Nanobody design against an Alteromonadaceae pullulanase

The target is a pullulanase from Alteromonadaceae, possibly a single domain of it: MALMLSGCSTPIKNYLEMTPRPDYANMYLVGNFTWWEVDNKYQLVNEFGYRYVADAQLIADGQPYEFKFIDKGWSAGTNCGYAFENKDKTLYEGQWVNANCFSGFENFQFTPEKSGKFRFVIDFQDSEYPRVTVNRL

The starting nanobody, numbered sequentially along its chain, is: EVQLVESGGGLVQPGGSLRLSCAASGYTISNLDGGWYRQAPGKGREFVAAIQTNGLTNYADSVKGRFTISRDNSKNTVYLQMNSLRAEDTAVYYCAAKYRRSSFERYWGQGTQVTVSS

Predicted starting complex, target first:
Amino acid sequence: MALMLSGCSTPIKNYLEMTPRPDYANMYLVGNFTWWEVDNKYQLVNEFGYRYVADAQLIADGQPYEFKFIDKGWSAGTNCGYAFENKDKTLYEGQWVNANCFSGFENFQFTPEKSGKFRFVIDFQDSEYPRVTVNRL
Amino acid sequence: EVQLVESGGGLVQPGGSLRLSCAASGYTISNLDGGWYRQAPGKGREFVAAIQTNGLTNYADSVKGRFTISRDNSKNTVYLQMNSLRAEDTAVYYCAAKYRRSSFERYWGQGTQVTVSS
């Protein structure tokens, strides 16, 4: 009897089907603007449904900020970077892109046009490809 | 090769102040993000503060409002001003530096002892 229900080429999908969803409130926004350190200031807060947010003050200097969403342990399933480099790595304000929560070094990039406060959003409704956006507040 | 040398540690009474310095050689500090970590006996290394080349700063919650990180590019130095010191601030303080990129690689100093005691 197989304990895993899968097609031949989808081990991540099988893992997600067999594993309860993590507590996404135990996750954090990290990036070069956090010095890649966990800081409770950037702990994800549930906005509604599966949508989680964290806010950060950014300085517009023409250089991209890199970021991802992680738990304290950088654990598989809660280590979320971009899904596809050519489509999801570079974000513009209000644009939704796909995340991969089995990330290694797939950091998102965002370059603010103006300094200010930004809301980083990750929506886990699709646990295989959560959706990410950044909005100026 | 980047070399970082910390100075300014010492013994101070609770409520006192110290200013730590981290002088860089081999590279110009203006090209590197700078940071401070600390390690108390029997504990893991703890993030304290960081300052990016664009001036953006980050602080651990335990030091916000008491510690200030700054940089002086003309002296190739990053500073940590520590005010209102407490016994729990006792640790070896390490300067760190890194390029602003996706790498987690950091350059480390040798450390300077800070002891807060009556």

All structures and outcomes here are computed predictions, and none has been checked by experiment.

Q: Can the binder variant Q52H/L56I/R106Y out-bind its parent, the best design so far?

A: No, it is predicted to fall far short, with no reliable pose. In the parent, Gln52 in CDR2 hydrogen-bonds to the backbone of target Asn32, and Leu56 rests against target Phe33, Ile59 and Tyr65. Arg106 in CDR3 forms a salt bridge with target Glu37, which an uncharged tyrosine cannot reproduce. Any of the replacements could be responsible.

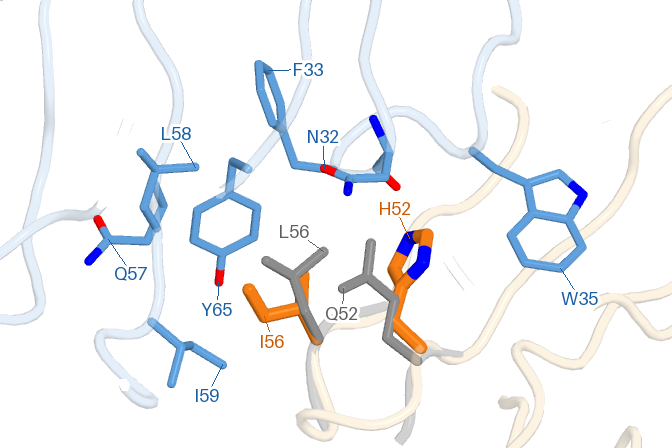
L56I and Q52H near target Asn32, Phe33 and Tyr65, overlaid on the parent's pose, with old side chains gray, new ones orange and target residues blue. Throughout, dashed lines are the polar contacts of just the one model drawn; only those that persist from model to model count as bonds in the text.

Q: What is the verdict on N54Q/N58G: tighter, looser or the same?

A: Much looser, by prediction, and no convincing complex emerges. In CDR2, Asn54 hydrogen-bonds to target Asp61 and Tyr65, while Asn58 bonds to the backbone of target Phe33 and lies against Thr34. Glutamine may place its amide too far out, and glycine has no side chain to offer.

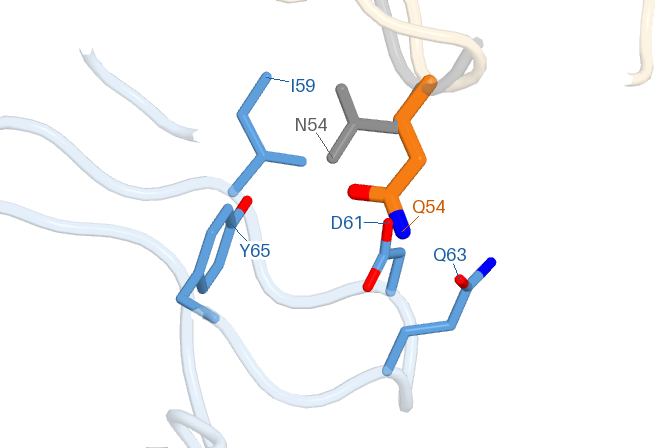
N54Q beside target Asp61 and Tyr65, overlaid on the parent's pose.

Q: Would the binder bind better or worse after G34E/R100F/S102R?

A: Far worse, the model suggests, and its placement becomes uncertain. Arg100 in CDR3 pairs with target Asp61 and leans on Tyr65; phenylalanine could keep the packing but not the salt bridge. Gly34 in CDR1 only grazes target Trp35, and Ser102 has no lasting contact.

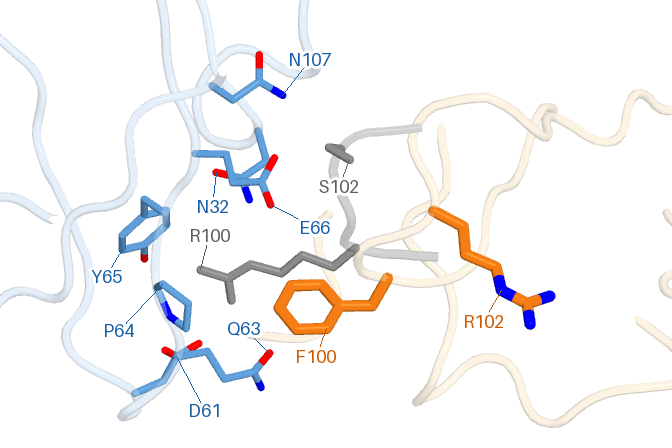
R100F and S102R near target Asp61, Tyr65 and Glu66, overlaid on the parent's pose.

Q: Can R100Q/R101L outdo the parent?

A: No, it falls well behind in the prediction and finds no dependable pose. Glutamine can hydrogen-bond but lacks the charge that Arg100 offers target Asp61. Its CDR3 neighbour Arg101 merely brushes target Glu66, so the lost salt bridge is the likelier cause.

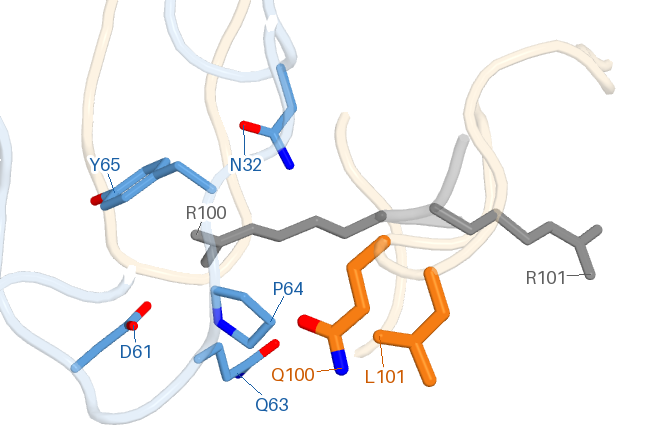
R100Q and R101L near target Asp61, Gln63 and Tyr65, overlaid on the parent's pose.

Q: Is G34M/K98I tighter, looser or the same?

A: Much looser in the model, with no trustworthy pose. Gly34 sits at the edge of target Trp35, and Lys98 in CDR3 lies against that ring. Methionine may crowd the site, and branched isoleucine may follow the ring less well than a flexible lysine.

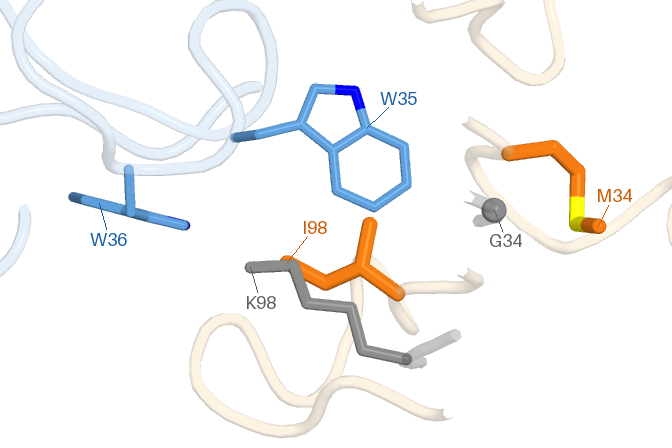
K98I and G34M beside target Trp35 and Trp36.

Q: Would binding be better or worse with G35F/R100F?

A: Far worse, as computed, and the binding position is left unresolved. Arg100 again gives up its charge pairing with target Asp61. Gly35 in CDR1 lightly touches target Trp35, where a phenyl ring may not fit.

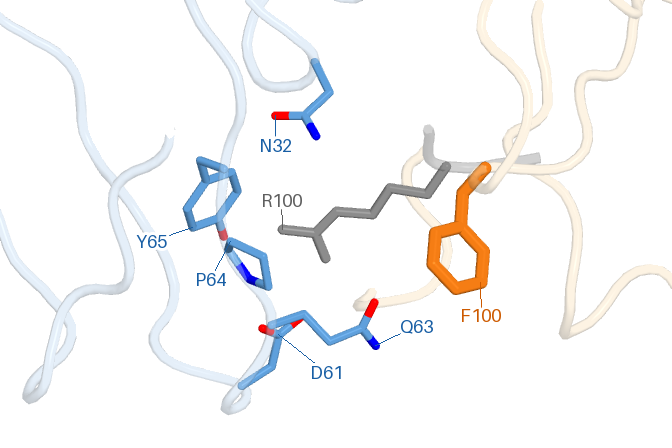
R100F near target Asp61 and Tyr65, overlaid on the parent's pose.

Q: Can N54D/N58Y/R101Y bind more tightly than the parent?

A: No, it is expected to fall far short, and it has no credible pose. Aspartate puts a negative charge where Asn54 donates a hydrogen bond to the acidic target Asp61. Tyrosine is also much bulkier than the Asn58 amide that meets the backbone of target Phe33. Arg101 has little contact to lose.

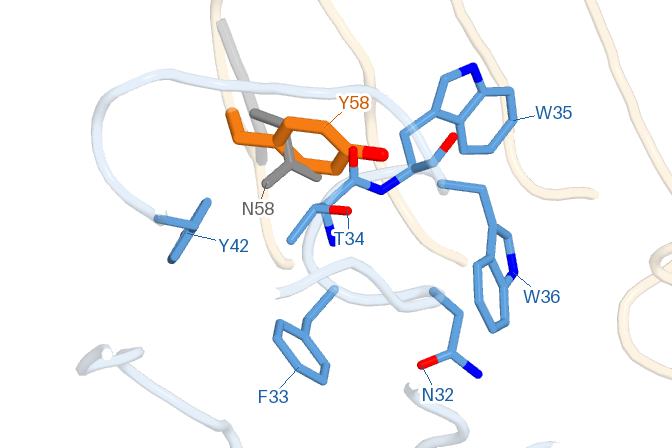
N58Y near target Phe33, Thr34 and Trp35, overlaid on the parent's pose.

Q: What is the verdict on Y59W/R101Q?

A: Much tighter, by prediction, and this variant becomes the parent. Tyr59 in CDR2 only skims target Asp39, and tryptophan skims Lys41 as well. Gln101 lightly touches target Gln63 in addition to Glu66.

The clearer changes lie elsewhere. Binder Arg100 gains hydrogen bonds to the backbone of target Gln63 and Pro64, and framework Lys64 no longer sits close to the like charge of target Lys41. Removing the neighbouring positive charge may let Arg100 settle, but this step cannot divide the credit between the replacements.

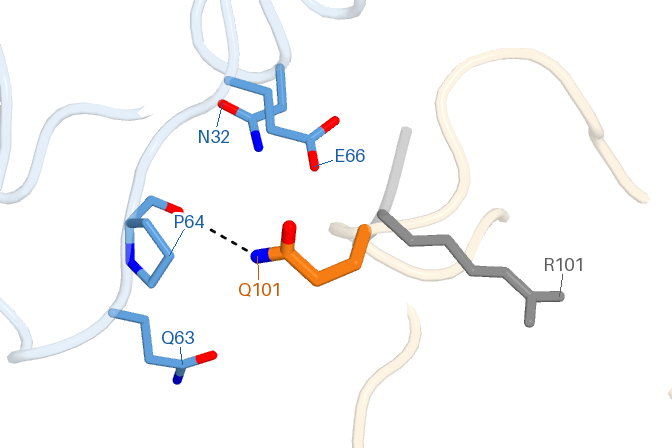
R101Q beside target Gln63, Pro64 and Glu66.

Q: Would the binder fare better or worse after A50Y/N58F/S103M?

A: Worse, apparently, and it is modelled in a different pose. Ala50 in CDR2 had packed against target Trp35, and Asn58 had bonded to the backbone of target Phe33. Now Tyr50 and Phe58 meet target Phe48, with Phe58 also reaching Gln125. Met103 in CDR3, replacing a serine with no steady partner, touches target Val45. The added bulk may not fit the original site.

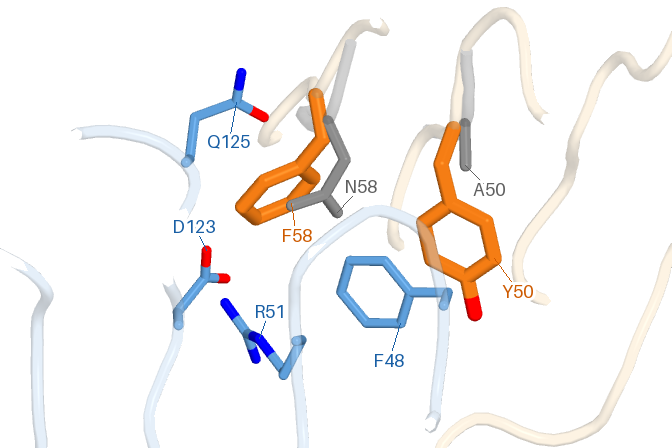
N58F and A50Y near target Phe48 and Gln125, with the old binder overlaid on the new pose.

Q: Can G35S/N58Y/Q101E out-bind the parent?

A: No, it is predicted to trail badly, with no settled pose. Tyrosine again removes the amide with which Asn58 bonds to the backbone of target Phe33. Serine adds a side chain beside target Trp35, and Glu101 brings a negative charge near target Glu66, which may repel it.

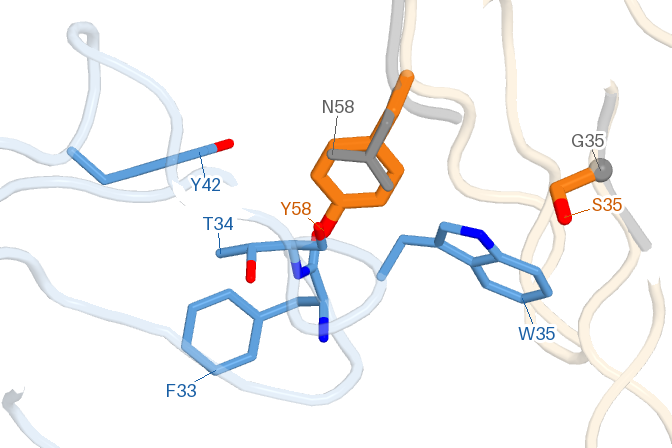
N58Y and G35S near target Phe33, Thr34 and Trp35, overlaid on the parent's pose.

Q: Does L56R/A96G/S103N come out tighter, looser or the same?

A: Much looser in the prediction, and the model cannot place it with confidence. Leu56 covers the largely hydrophobic patch of target Phe33, Ile59 and Tyr65, probably a poor home for arginine's charge. Ala96 in CDR3 loses the methyl that grazes target Trp35, while Ser103 has no steady contact at stake.

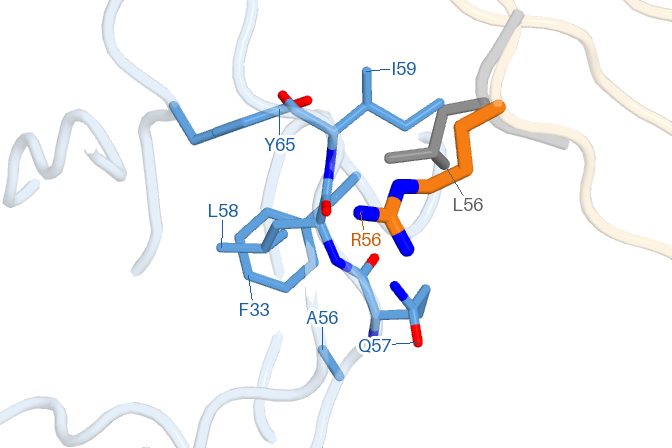
L56R near target Phe33, Ile59 and Tyr65, overlaid on the parent's pose.

Q: Would binding be better or worse after D33E/N54V/L56F?

A: Better, according to the model, and these replacements are carried forward. In CDR1, Asp33 only packed against target Trp35, whereas the longer glutamate also hydrogen-bonds to it. Val54 gives up asparagine's bonds to target Asp61 and Tyr65 but stays against Ile59, a suitably nonpolar partner. Phe56 leaves the leucine's patch and rests on target Gln57.

The pose shifts. The backbones of binder Thr57 and Trp59 now hydrogen-bond to target Lys41 and Asp39 respectively, and framework Asp61 bonds to target Asn40. In exchange, framework Tyr37 loses its hydrogen bond to target Trp35, framework Phe47 leaves that ring, and binder Gln52 lets go of target Asn32. The gain may come from this reseating as a whole.

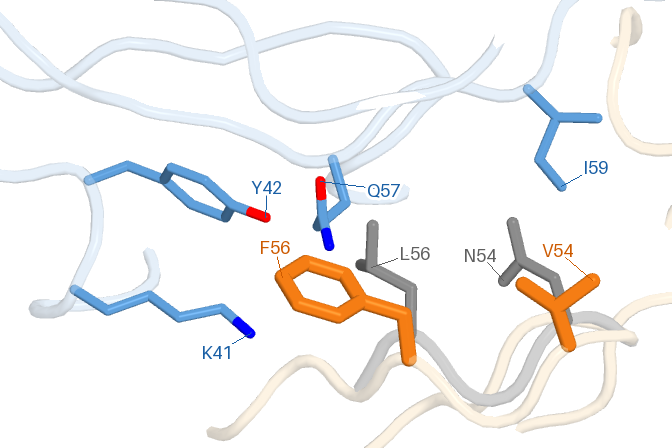
L56F and N54V near target Gln57 and Ile59, with the old binder overlaid on the new pose.

Q: Can T57Q/F104M/R106F improve on the parent?

A: No, its computed binding falls short. Gln57 in CDR2 keeps the bond to target Lys41, which is made through the binder's backbone. In CDR3, Met104 loses the packing of Phe104 against target Trp36. Phe106 still lies on target Trp35 but cannot make arginine's hydrogen bond to its backbone. These losses seem to outweigh a new bond from binder Gln52 to the backbone of target Phe33.

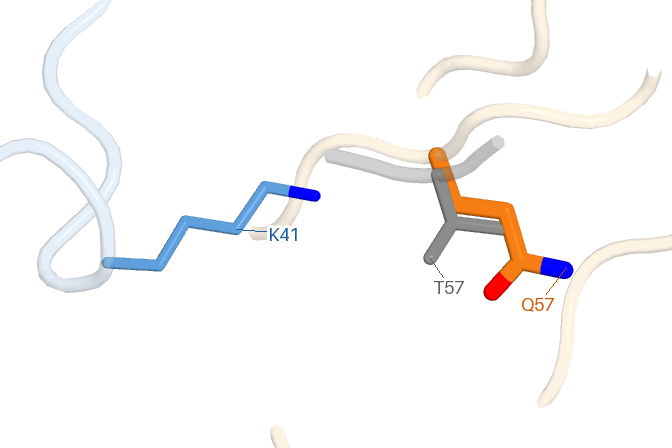
T57Q beside target Lys41.

Q: What is the verdict on E33D/Q101R?

A: Much looser, by prediction. Both positions return to their starting residues. The shorter Asp33 still touches target Trp35 but loses its hydrogen bond. Arg101 keeps glutamine's contacts with target Asn32 and Gln63, and adds a salt bridge to Asp61 and hydrogen bonds to Tyr65 and the backbone of Ile59 and Gln63.

Meanwhile, binder Arg100 loses its bonds to target Gln63 and Tyr65, and binder Phe104 leaves target Trp36. The arginines may compete for the same site, though the change at position 33 could matter as much.

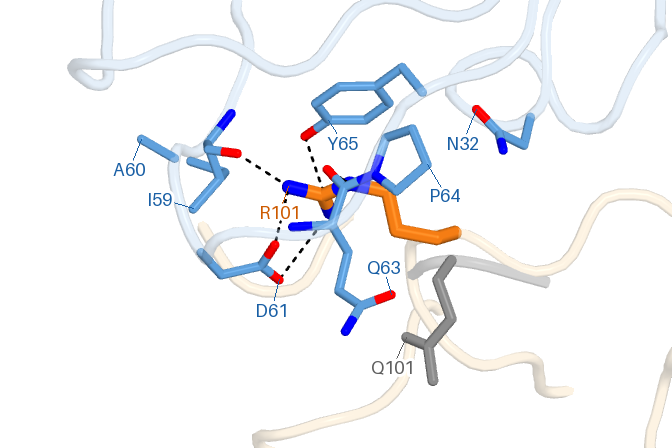
Q101R among target Asn32, Asp61, Gln63 and Tyr65.

Q: Would the binder do better or worse with T57D/A96P/K98R?

A: Far worse in the model, with no reliable pose. Ala96 and Lys98 both press against target Trp35, and Lys98 also bonds to the backbone of target Asn32. Proline may distort the base of CDR3, and arginine's broader tip may fit poorly. Aspartate could in principle keep the backbone bond of Thr57 to target Lys41.

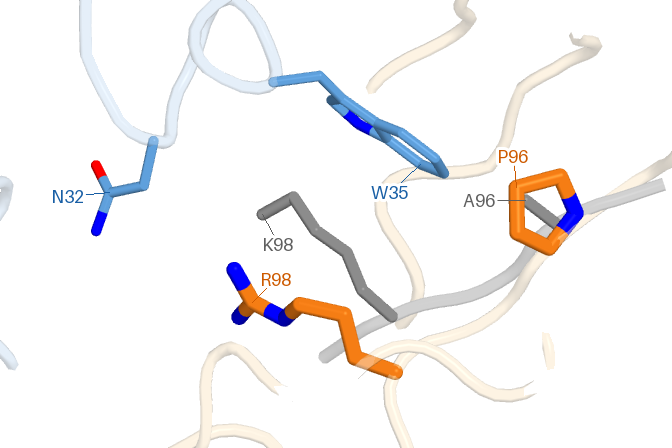
K98R and A96P near target Asn32 and Trp35, overlaid on the parent's pose.

Q: Can F56T/R100L/S103Y out-bind the parent?

A: No, it is predicted to fall far short, and no convincing complex forms. Leucine cannot supply Arg100's salt bridge to target Asp61 or its hydrogen bonds to Gln63 and Tyr65. In the parent's pose, Ser103 bonds to target Trp36 and Glu66, where tyrosine may be too large. Threonine also removes the ring that Phe56 lays on target Gln57.

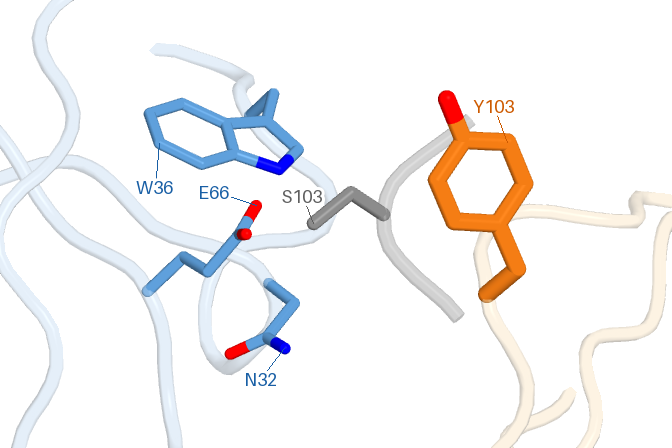
S103Y near target Trp36 and Glu66, overlaid on the parent's pose.

Q: Which design is best overall?

A: The one carrying D33E/N54V/L56F/Y59W/R101Q, which has a confidently modelled interface and is predicted to bind far better than the start: EVQLVESGGGLVQPGGSLRLSCAASGYTISNLEGGWYRQAPGKGREFVAAIQTVGFTNWADSVKGRFTISRDNSKNTVYLQMNSLRAEDTAVYYCAAKYRQSSFERYWGQGTQVTVSS

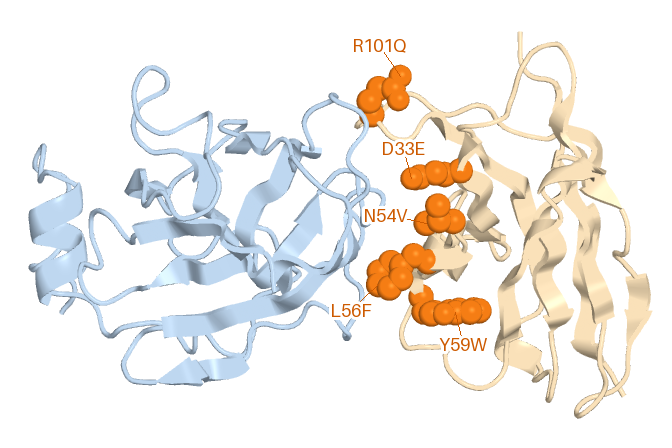
The whole final complex, with the target pale blue, the binder pale orange and side chains that differ from the start as orange spheres.

Q: What does this target want from a binder?

A: The predictions favor a close fit around target Trp35. The binder supplies small Ala50 and Ala96, packing from Tyr37 and Lys98, and hydrogen bonds from Glu33 and Arg106. Beside these, a small polar Ser103 and an aromatic Phe104 meet target Trp36, while binder Tyr37 and Phe47 hold target Glu37.

At target Asp61, Gln63 and Tyr65, the models favor the positive charge and hydrogen bonds of binder Arg100, with a neutral glutamine at 101. In CDR2 they favor hydrophobic Val54 and Phe56 against target Ile59 and Gln57, with backbone bonds from Thr57 and Trp59 to target Lys41 and Asp39.

They argue against removing binder Arg100, putting a charge at 101, replacing Asn58, or enlarging the small residues at 34, 35 and 50. Every step changes several residues together, so these preferences remain inferences from combinations.